# Fitting an antibody to an acyl carrier protein

A methionine offers its oily side chain from a helix studded with acidic residues. It belongs to our target, an acyl carrier protein from Eubacteriales, and our binder is an antibody Fv. Every structure and outcome here is a computed prediction; none comes from an assay.

Target: MILQKVIRLLSDELGVDEANIGSSMSLEDLGVDEMAMDNLVMALESEYGLEVSPEQTDRFETVEDVASFVEDNLE

Starting design: VH: EVKLVESGGGLVKPGGSLKLSCAASGFTISSSYMSWIRQTPEKRLEWVATIRKGGDRTYYPDSVKGRFTISKDNARNTLYLQMSSLRSGDTALYYCTRLDVRIRGFDVWGQGTTVTVSS VL: DVLMTQTPLSLPVSLGDQASISCRSSQSLHESFGYTYLEWYLQKPGQSPKLLIYKVSNRASGVPDRFSGSGSGTDFTLKISRVEAEDLGVYYCFQSTQLLMTFGSGTKLEIK

In silico complex, binder last:
């Protein structure tokens, strides 16, 4: 399930317990700064082979935004 | 056959500027992450810059941030490194590389071009 | 920044010996979708560096099976089960789990 994989990725990247990451939580409130966002994007590109544009990352406001993007772009 | 060829190195005084070029063949840089890696006279390898395949984001270590700019020209299939405010510590052999995002590693390397910063 | 420390800096060996090179990170290299992005490169004399191992333990194409990588967290090891003359050069570990990406200091493998 993509949402759980994104939550685990954020947990690993930020050092935050998965149990404390909700789907509607803001990436900014979780502490995702510019460098953390770049790491997140690189991880998504490595795992899923996706092309992630700046316009697409601008739409990443919440945890579920990331999961929905991945789901919408999977083959 | 995938190949990278660097050029534009030379001798420059501290505070000077230099632009390096890297011609790619056998693949399209518009579809690749590209990087510059340098090797110091002490044989240390240092990551210098990365540009995403779309050219929309660039990444640098603090040691060169604000002084170096990585860019690419997709029509010429060429990667660039614009260096300014050069210091003696920037003396190195500069490699053009392709970053394979699946492994996050450098799978293609050029032969390098030498930059010497000396008064 | 993640500092990568290699030991030893110089490793003299006889042909046929086992060699072991250590790489330690200043902080744990977190997994990204279950992977740790830790690589090993070999630079033979007069050549550009060449990828040997990616994601801790995977051999790159054409790399002999006498090379093996292992480790997790902060401690990583490259082993060469039987050193051959073609294995001589400088070995670098590299982490790309996190920006900023960083290389180890290098380990020179040489005949003695």
């Amino acid at each position: 399930m993509i949402l759980q994989k994104v939550i685990r990725l954020l947990s690993d990247e930020l050092g935050v317990d998965e149990a404390n990451i909700g789907s509607s939580m803001s990436l900014e409130d979780l502490g995702v700064d510019e460098m953390a966002m770049d790491n997140l994007v690189m991880a998504l590109e490595s795992e899923y082979g996706l092309e992630v544009s700046p316009e697409q990352t601008d739409r990443f406001e919440t945890v579920e935004d990331v999961a929905s993007f991945v789901e919408d772009n999977l083959e | 056959e995938v190949k990278l060829v660097e050029s534009g190195g030379g001798l420059v005084k501290p505070g000077g500027s230099l632009k390096l070029s890297c011609a790619a063949s056998g693949f399209t840089i518009s579809s690749s992450y590209m990087s510059w890696i340098r090797q110091t006279p002490e044989k240390r390898l240092e990551w210098v810059a990365t540009i995403r395949k779309g050219g929309d984001r660039t990444y640098y270590p603090d040691s060169v941030k604000g002084r170096f700019t990585i860019s690419k020209d997709n029509a010429r299939n060429t990667l660039y490194l614009q260096m300014s405010s050069l210091r003696s510590g920037d003396t190195a052999l500069y490699y053009c590389t392709r970053l394979d995002v699946r492994i996050r590693g450098f799978d293609v390397w050029g032969q390098g071009t030498t930059v010497t910063v000396s008064s | 920044d993640v500092l990568m420390t290699q030991t030893p800096l110089s490793l003299p060996v006889s042909l046929g010996d086992q060699a072991s090179i250590s790489c330690r990170s200043s902080q744990s290299l977190h997994e990204s979708f279950g992977y740790t992005y830790l690589e090993w490169y070999l630079q033979k004399p007069g050549q550009s560096p060449k990828l040997l191992i990616y994601k801790v333990s995977n051999r790159a194409s054409g790399v002999p099976d006498r090379f093996s990588g292992s480790g997790s967290g902060t401690d990583f090891t490259l082993k060469i089960s039987r050193v051959e003359a073609e294995d001589l050069g400088v070995y670098y570990c590299f982490q790309s789990t996190q920006l900023l990406m960083t290389f180890g200091s290098g380990t020179k493998l040489e005949i003695k």

Numbering runs sequentially along each chain, following no antibody scheme. Binder residues are marked heavy or light; unmarked residues are the target's. Each round modifies the current lead, and only improvements carry forward.

## Round 1

Light E31 grazes D12, while light S96 has no stable contact. With light E31K and light S96F, is binding tightened or loosened? Tightened, by prediction, and both are kept.

Light K31 rests against D12, and light F96 against M42. Relieving charge repulsion and covering the methionine may both help, but we cannot divide the credit.

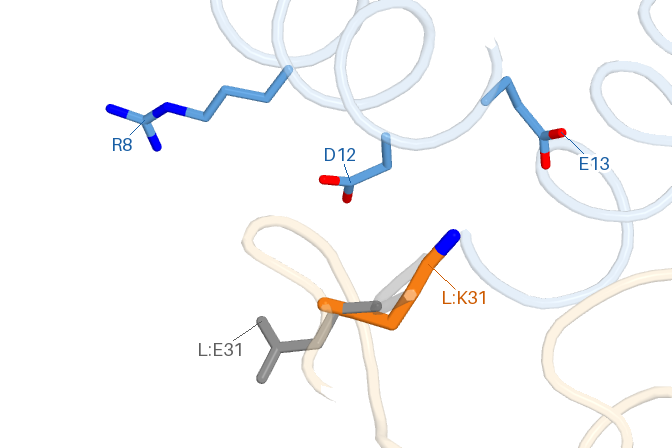
Light E31K, with the old side chain gray, the new one orange, and target R8, D12 and E13 blue. Dashes in these pictures mark polar contacts in a single prediction; the text follows the consensus of the predictions, so the two can differ.

## Round 2

Heavy Y33 touches M42 and hydrogen-bonds to E45; light Y37 hydrogen-bonds to E47. Is binding diminished with heavy Y33F and light Y37F? Yes, predicted binding is diminished.

Heavy F33 only brushes M42 and E45, and light F37 loses steady contact. Either missing hydroxyl could be responsible.

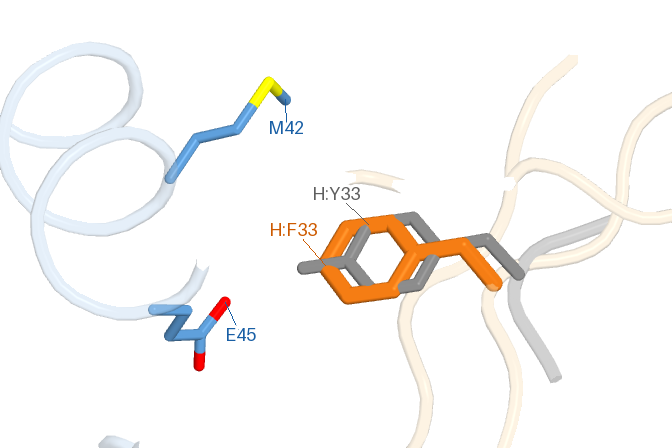
Heavy Y33F with target M42 and E45.

## Round 3

Heavy K53 forms a salt bridge with E45, and light L99 lies against D38, N39 and M42. Do heavy K53D and light L99A weaken or strengthen binding? They weaken it, in the model.

Heavy D53 puts negative charge near E45 and E51, while light A99 scarcely reaches N39. Repulsion and lost packing are both plausible costs.

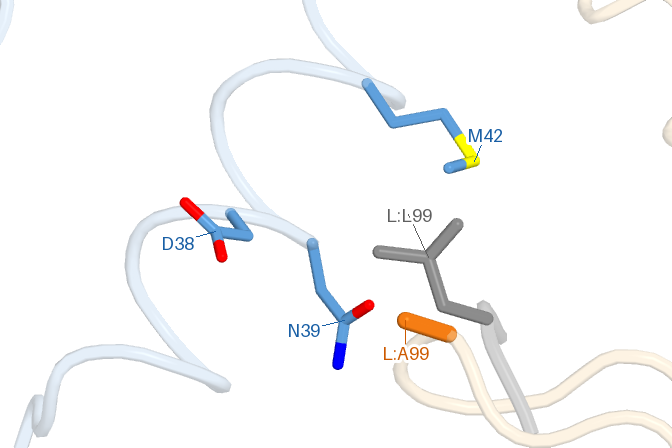
Light L99A with target D38, N39 and M42.

## Round 4

Heavy R52 hydrogen-bonds to the V52 backbone, and light Y37 to E47. Would a variant with heavy R52F and light Y37N lose grip? No, its expected grip stays about the same, so the current lead stands.

The pose shifts: heavy F52 meets D38 and M42, heavy R57 pairs with E34, and light N37 holds nothing steadily. Gains may offset losses.

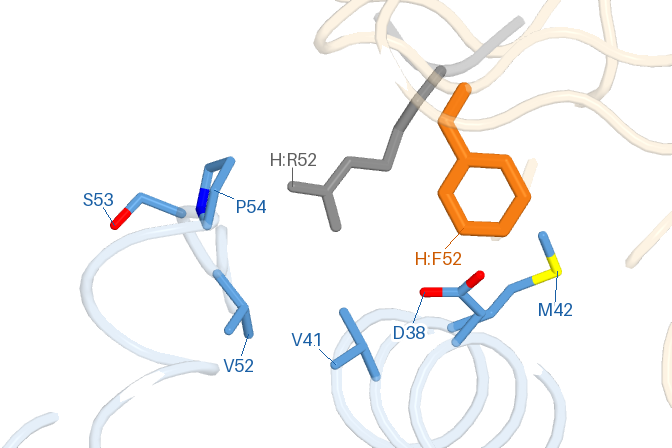
Heavy R52F with target D38, M42 and V52.

## Round 5

Heavy Y33 bonds to E45 and shares M42 with light F96. Would heavy Y33H and light F96V leave the antibody binding any differently? Yes, far more weakly, by prediction.

No reliable pose emerges, so contacts cannot explain the result.

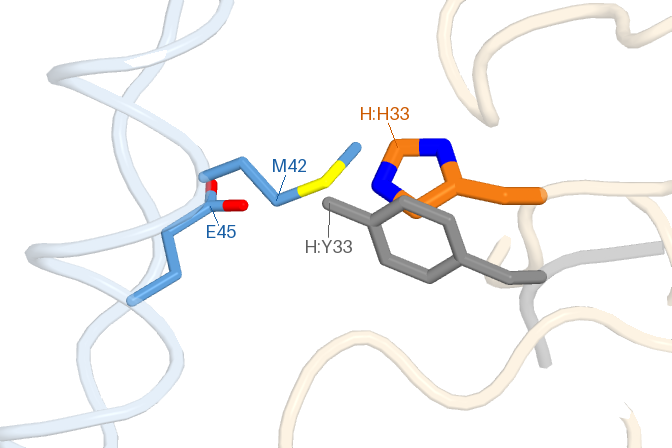
Heavy Y33H with target M42 and E45.

## Round 6

Light Y35 just brushes E47. Does light Y35K improve complementarity? No, modelled binding worsens.

Light K35 gains a salt bridge to E47, but heavy Y33 and heavy V101 lose packing against E45, whose salt bridge passes from heavy K53 to heavy R52. The local gain may unsettle the fit elsewhere.

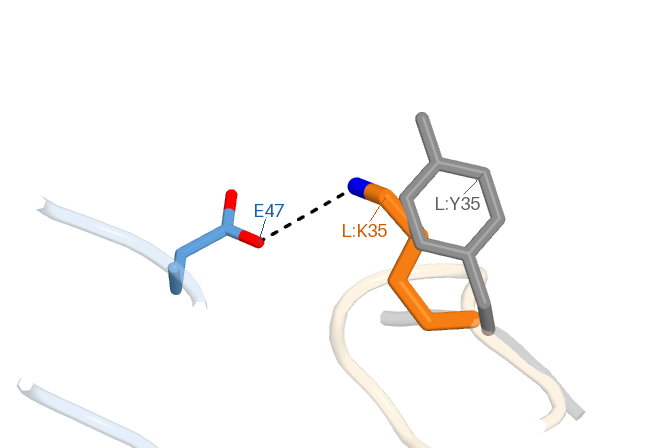
Light Y35K with target E47.

## Round 7

Neither heavy S30 nor light L38 steadily touches the target. With heavy S30G and light L38F, is binding tightened or loosened? Tightened, by the look of the model, and both join the current lead.

Neither new residue makes steady contact, yet the pose shifts. Heavy R52 pairs with D38, heavy R57 with E34, and heavy Y59 reaches M35. An indirect effect on loop shape is plausible, from either substitution or both.

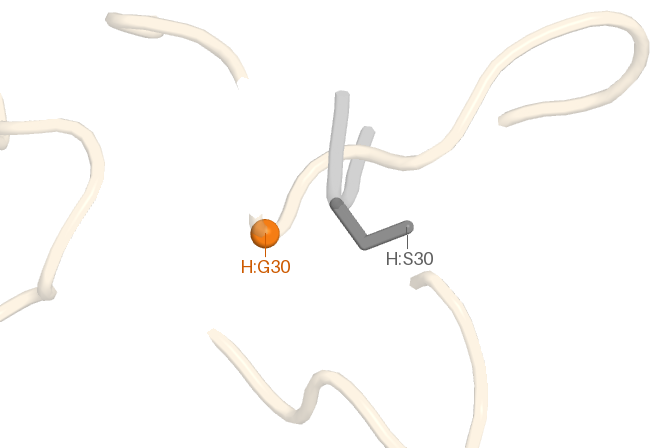
Heavy S30G, with no target residue near enough to draw.

## Round 8

Light Y35 still grazes E47. Is binding diminished in the light Y35R variant? Yes, predicted binding is greatly diminished.

Light R35 pairs with E47, but heavy Y59 leaves M35, and light F33 loses A43 and its backbone bond to D12. As with lysine, the new salt bridge seems to cost contacts elsewhere.

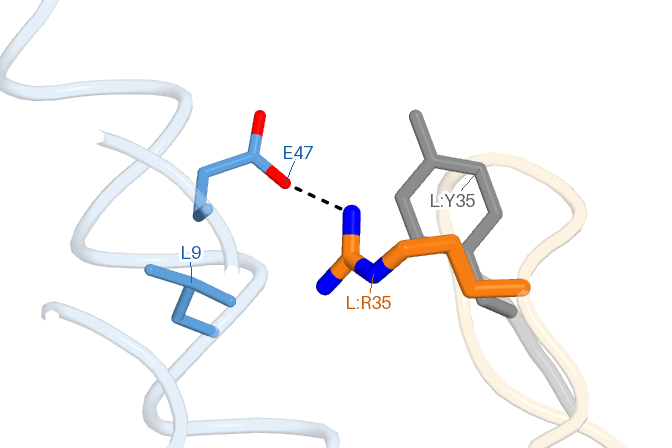
Light Y35R with target L9 and E47.

## Round 9

Heavy Y33 holds E45 and, alongside light F96, covers M42. Do heavy Y33H and light F96Y weaken or strengthen binding? They weaken it, as computed.

Light Y96 keeps M42, whereas heavy H33 has no lasting contact. Suspicion falls on the histidine, although no round tests it alone.

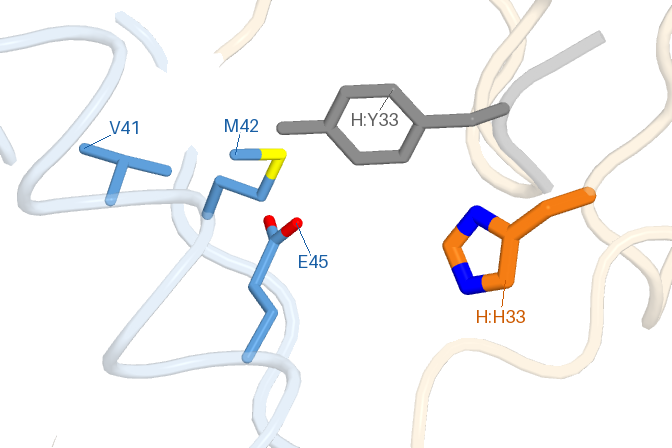
Heavy Y33H with target V41, M42 and E45.

## Round 10

Heavy R52 now forms a salt bridge with D38. If the heavy R52S variant were made, would it lose grip? Yes, its grip is expected to loosen.

Serine makes no stable contact. Since phenylalanine was tolerated in round 4's pair, reach may matter here as well as charge.

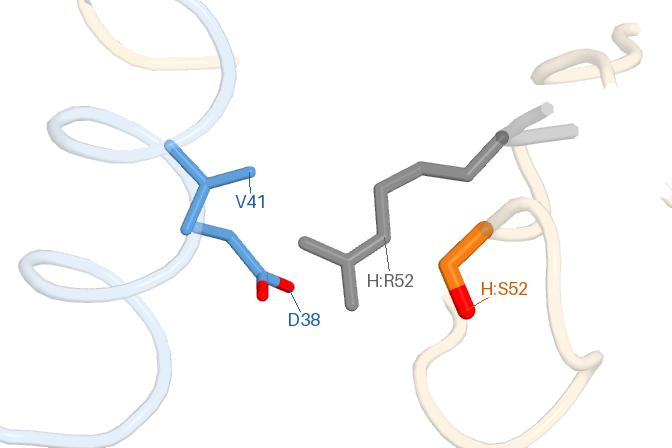
Heavy R52S with target D38 and V41.

## Round 11

Light K31 skims D12 and E13. Would light K31N leave the antibody binding any differently? Yes, far more weakly, the model predicts.

Light N31 still brushes D12, but the pose shifts, separating heavy Y59 from M35 and light F33 from A43. Positive charge near these acids may orient the binder despite little direct contact.

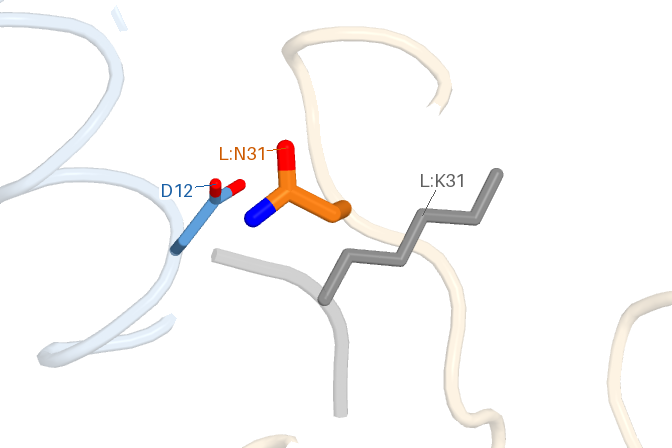
Light K31N with target D12.

## Round 12

Light H30 grazes D12, and light K31 both D12 and E13. Do light H30R and light K31H improve complementarity? No, computed binding worsens sharply.

Light R30 finds no steady partner, and light H31 only skims L9 and D12. Moving the charge one position along apparently fails to replace the lysine, though either substitution could hurt.

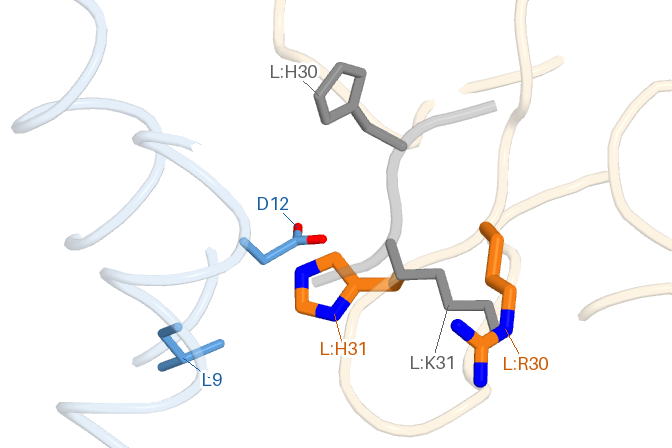
Light H30R and light K31H with target L9 and D12.

## Round 13

Light F33 nestles among K5, L9, A43, L44 and E47, while light Y35 brushes E47. With light F33Y and light Y35R, is binding tightened or loosened? Greatly loosened, by prediction.

In a shifted pose, light Y33 lies against R8 instead, and light R35 pairs with D12 and E47. The hydroxyl may suit that largely oily niche poorly, but light Y35R was already very costly alone.

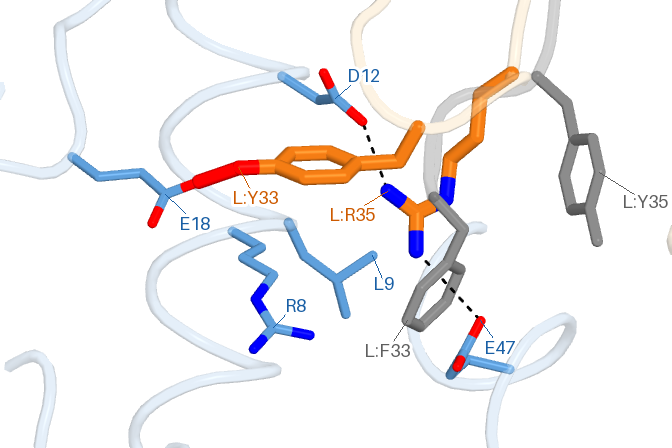
Light F33Y and light Y35R, the old binder laid onto the new pose, with target R8, L9, D12 and E47.

## Round 14

Heavy R57 forms salt bridges with E34 and D38. Is binding diminished in the heavy R57N variant? Yes, modelled binding is diminished.

Heavy N57 manages only a hydrogen bond to D38, and heavy Y59 loses M35. Spanning both acids probably takes a long, positive side chain.

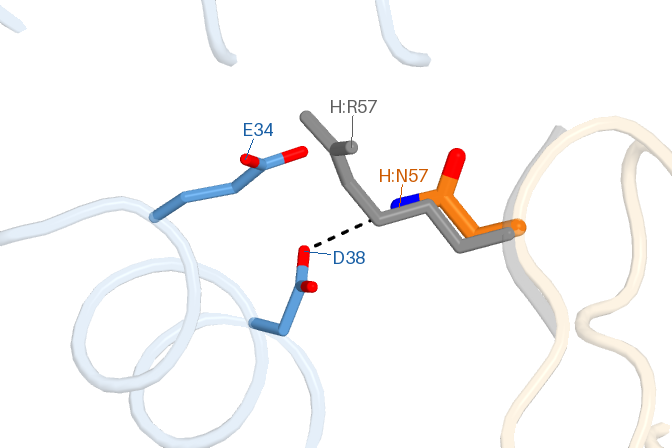
Heavy R57N with target E34 and D38.

## Round 15

Heavy K53 now leans on E45 without a salt bridge. Does heavy K53H weaken or strengthen binding? It strengthens predicted binding and enters the current lead.

Heavy H53 hydrogen-bonds to E45 and touches E51. Heavy R52 switches from D38 to E45 and regains the V52 backbone. A well-placed hydrogen bond seems worth more here than an unpaired charge.

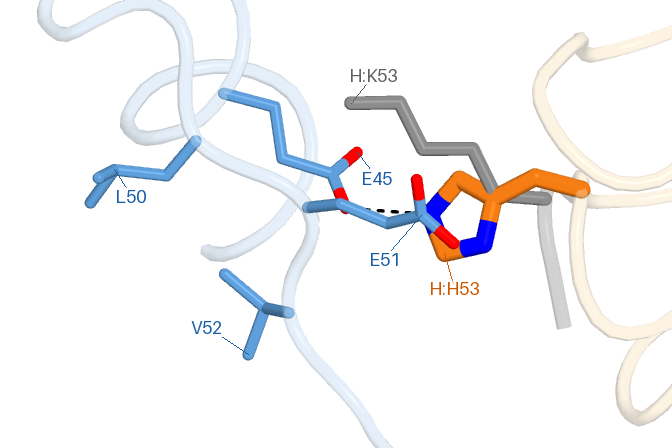
Heavy K53H with target E45, E51 and V52.

## Round 16

Heavy R102 scarcely reaches S46 and G49. If the heavy R102A variant were made, would it lose grip? No, its computed grip stays about the same, and the current lead stands.

Heavy A102 still grazes S46, suggesting that the arginine adds little.

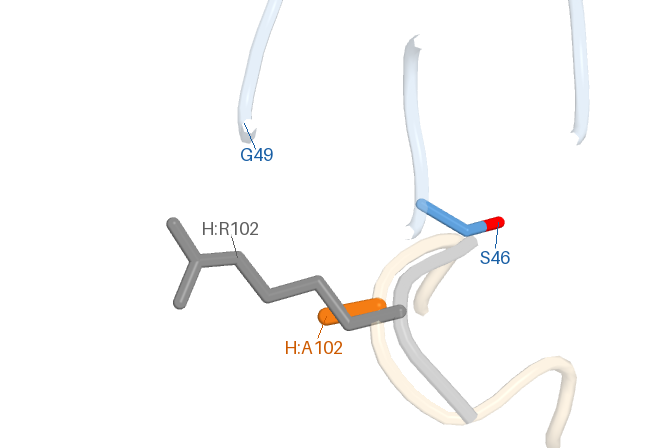
Heavy R102A with target S46 and G49.

## Round 17

Heavy H53 bonds to E45; light Q98 bonds to E13 and touches N39. Would heavy H53D and light Q98G leave the antibody binding any differently? Yes, far more weakly, as modelled.

Heavy D53 faces the like charge of E45, echoing round 3, and light G98 merely brushes M35 and N39. Repulsion and lost hydrogen bonds may both contribute.

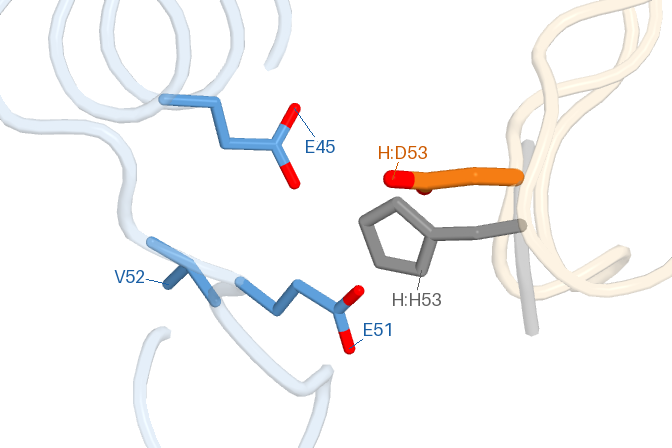
Heavy H53D with target E45, E51 and V52.

## Round 18

Heavy S31 makes glancing contact with E51. Does heavy S31N improve complementarity? No, predicted binding is essentially unchanged, and serine stays.

Heavy N31 touches E51 just as faintly, probably too peripherally to matter.

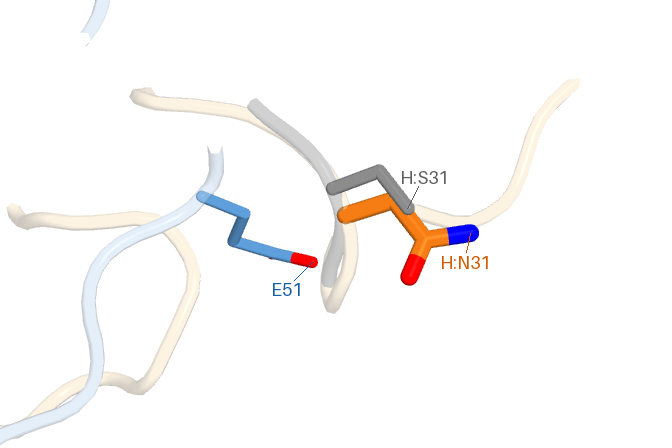
Heavy S31N with target E51.

## What this target wants

The best design comes from round 15 and is predicted to bind far better than the start. It carries heavy S30G, heavy K53H, light E31K, light L38F and light S96F.

Final design: VH: EVKLVESGGGLVKPGGSLKLSCAASGFTIGSSYMSWIRQTPEKRLEWVATIRHGGDRTYYPDSVKGRFTISKDNARNTLYLQMSSLRSGDTALYYCTRLDVRIRGFDVWGQGTTVTVSS VL: DVLMTQTPLSLPVSLGDQASISCRSSQSLHKSFGYTYFEWYLQKPGQSPKLLIYKVSNRASGVPDRFSGSGSGTDFTLKISRVEAEDLGVYYCFQFTQLLMTFGSGTKLEIK

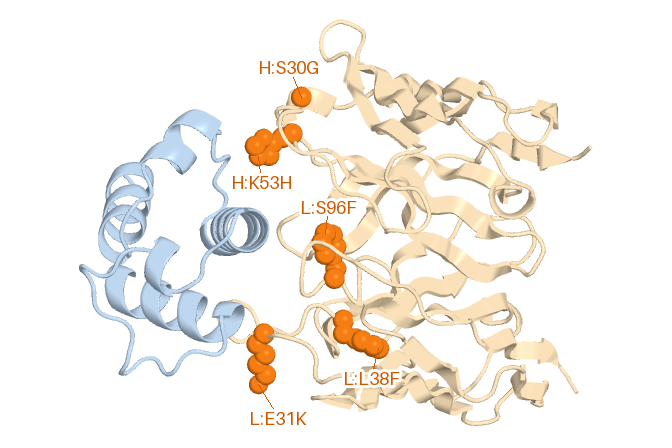
The final complex, target pale blue and binder pale orange, with side chains that differ from the start as orange spheres.

The predictions favor surrounding M42 with aromatic and aliphatic side chains: heavy Y33, heavy V101, light F96 and light L99. Light F33 fills a second niche around L9, A43 and L44.

Along the acidic rim, they favor long, positive side chains at heavy 52, heavy 57 and light 31, each supported by a single substitution. They also favor hydrogen-bond donors facing E45, at heavy 53 and probably heavy 33, while light Q98 serves E13. Heavy G30 and light F38 help as a pair, apparently indirectly.

They argue against positive charge at light 35, despite its salt bridge, and, from paired substitutions only, against acid at heavy 53 or trimming the residues around M42. On this acidic surface, a positive charge appears to pay only where the surrounding fit survives.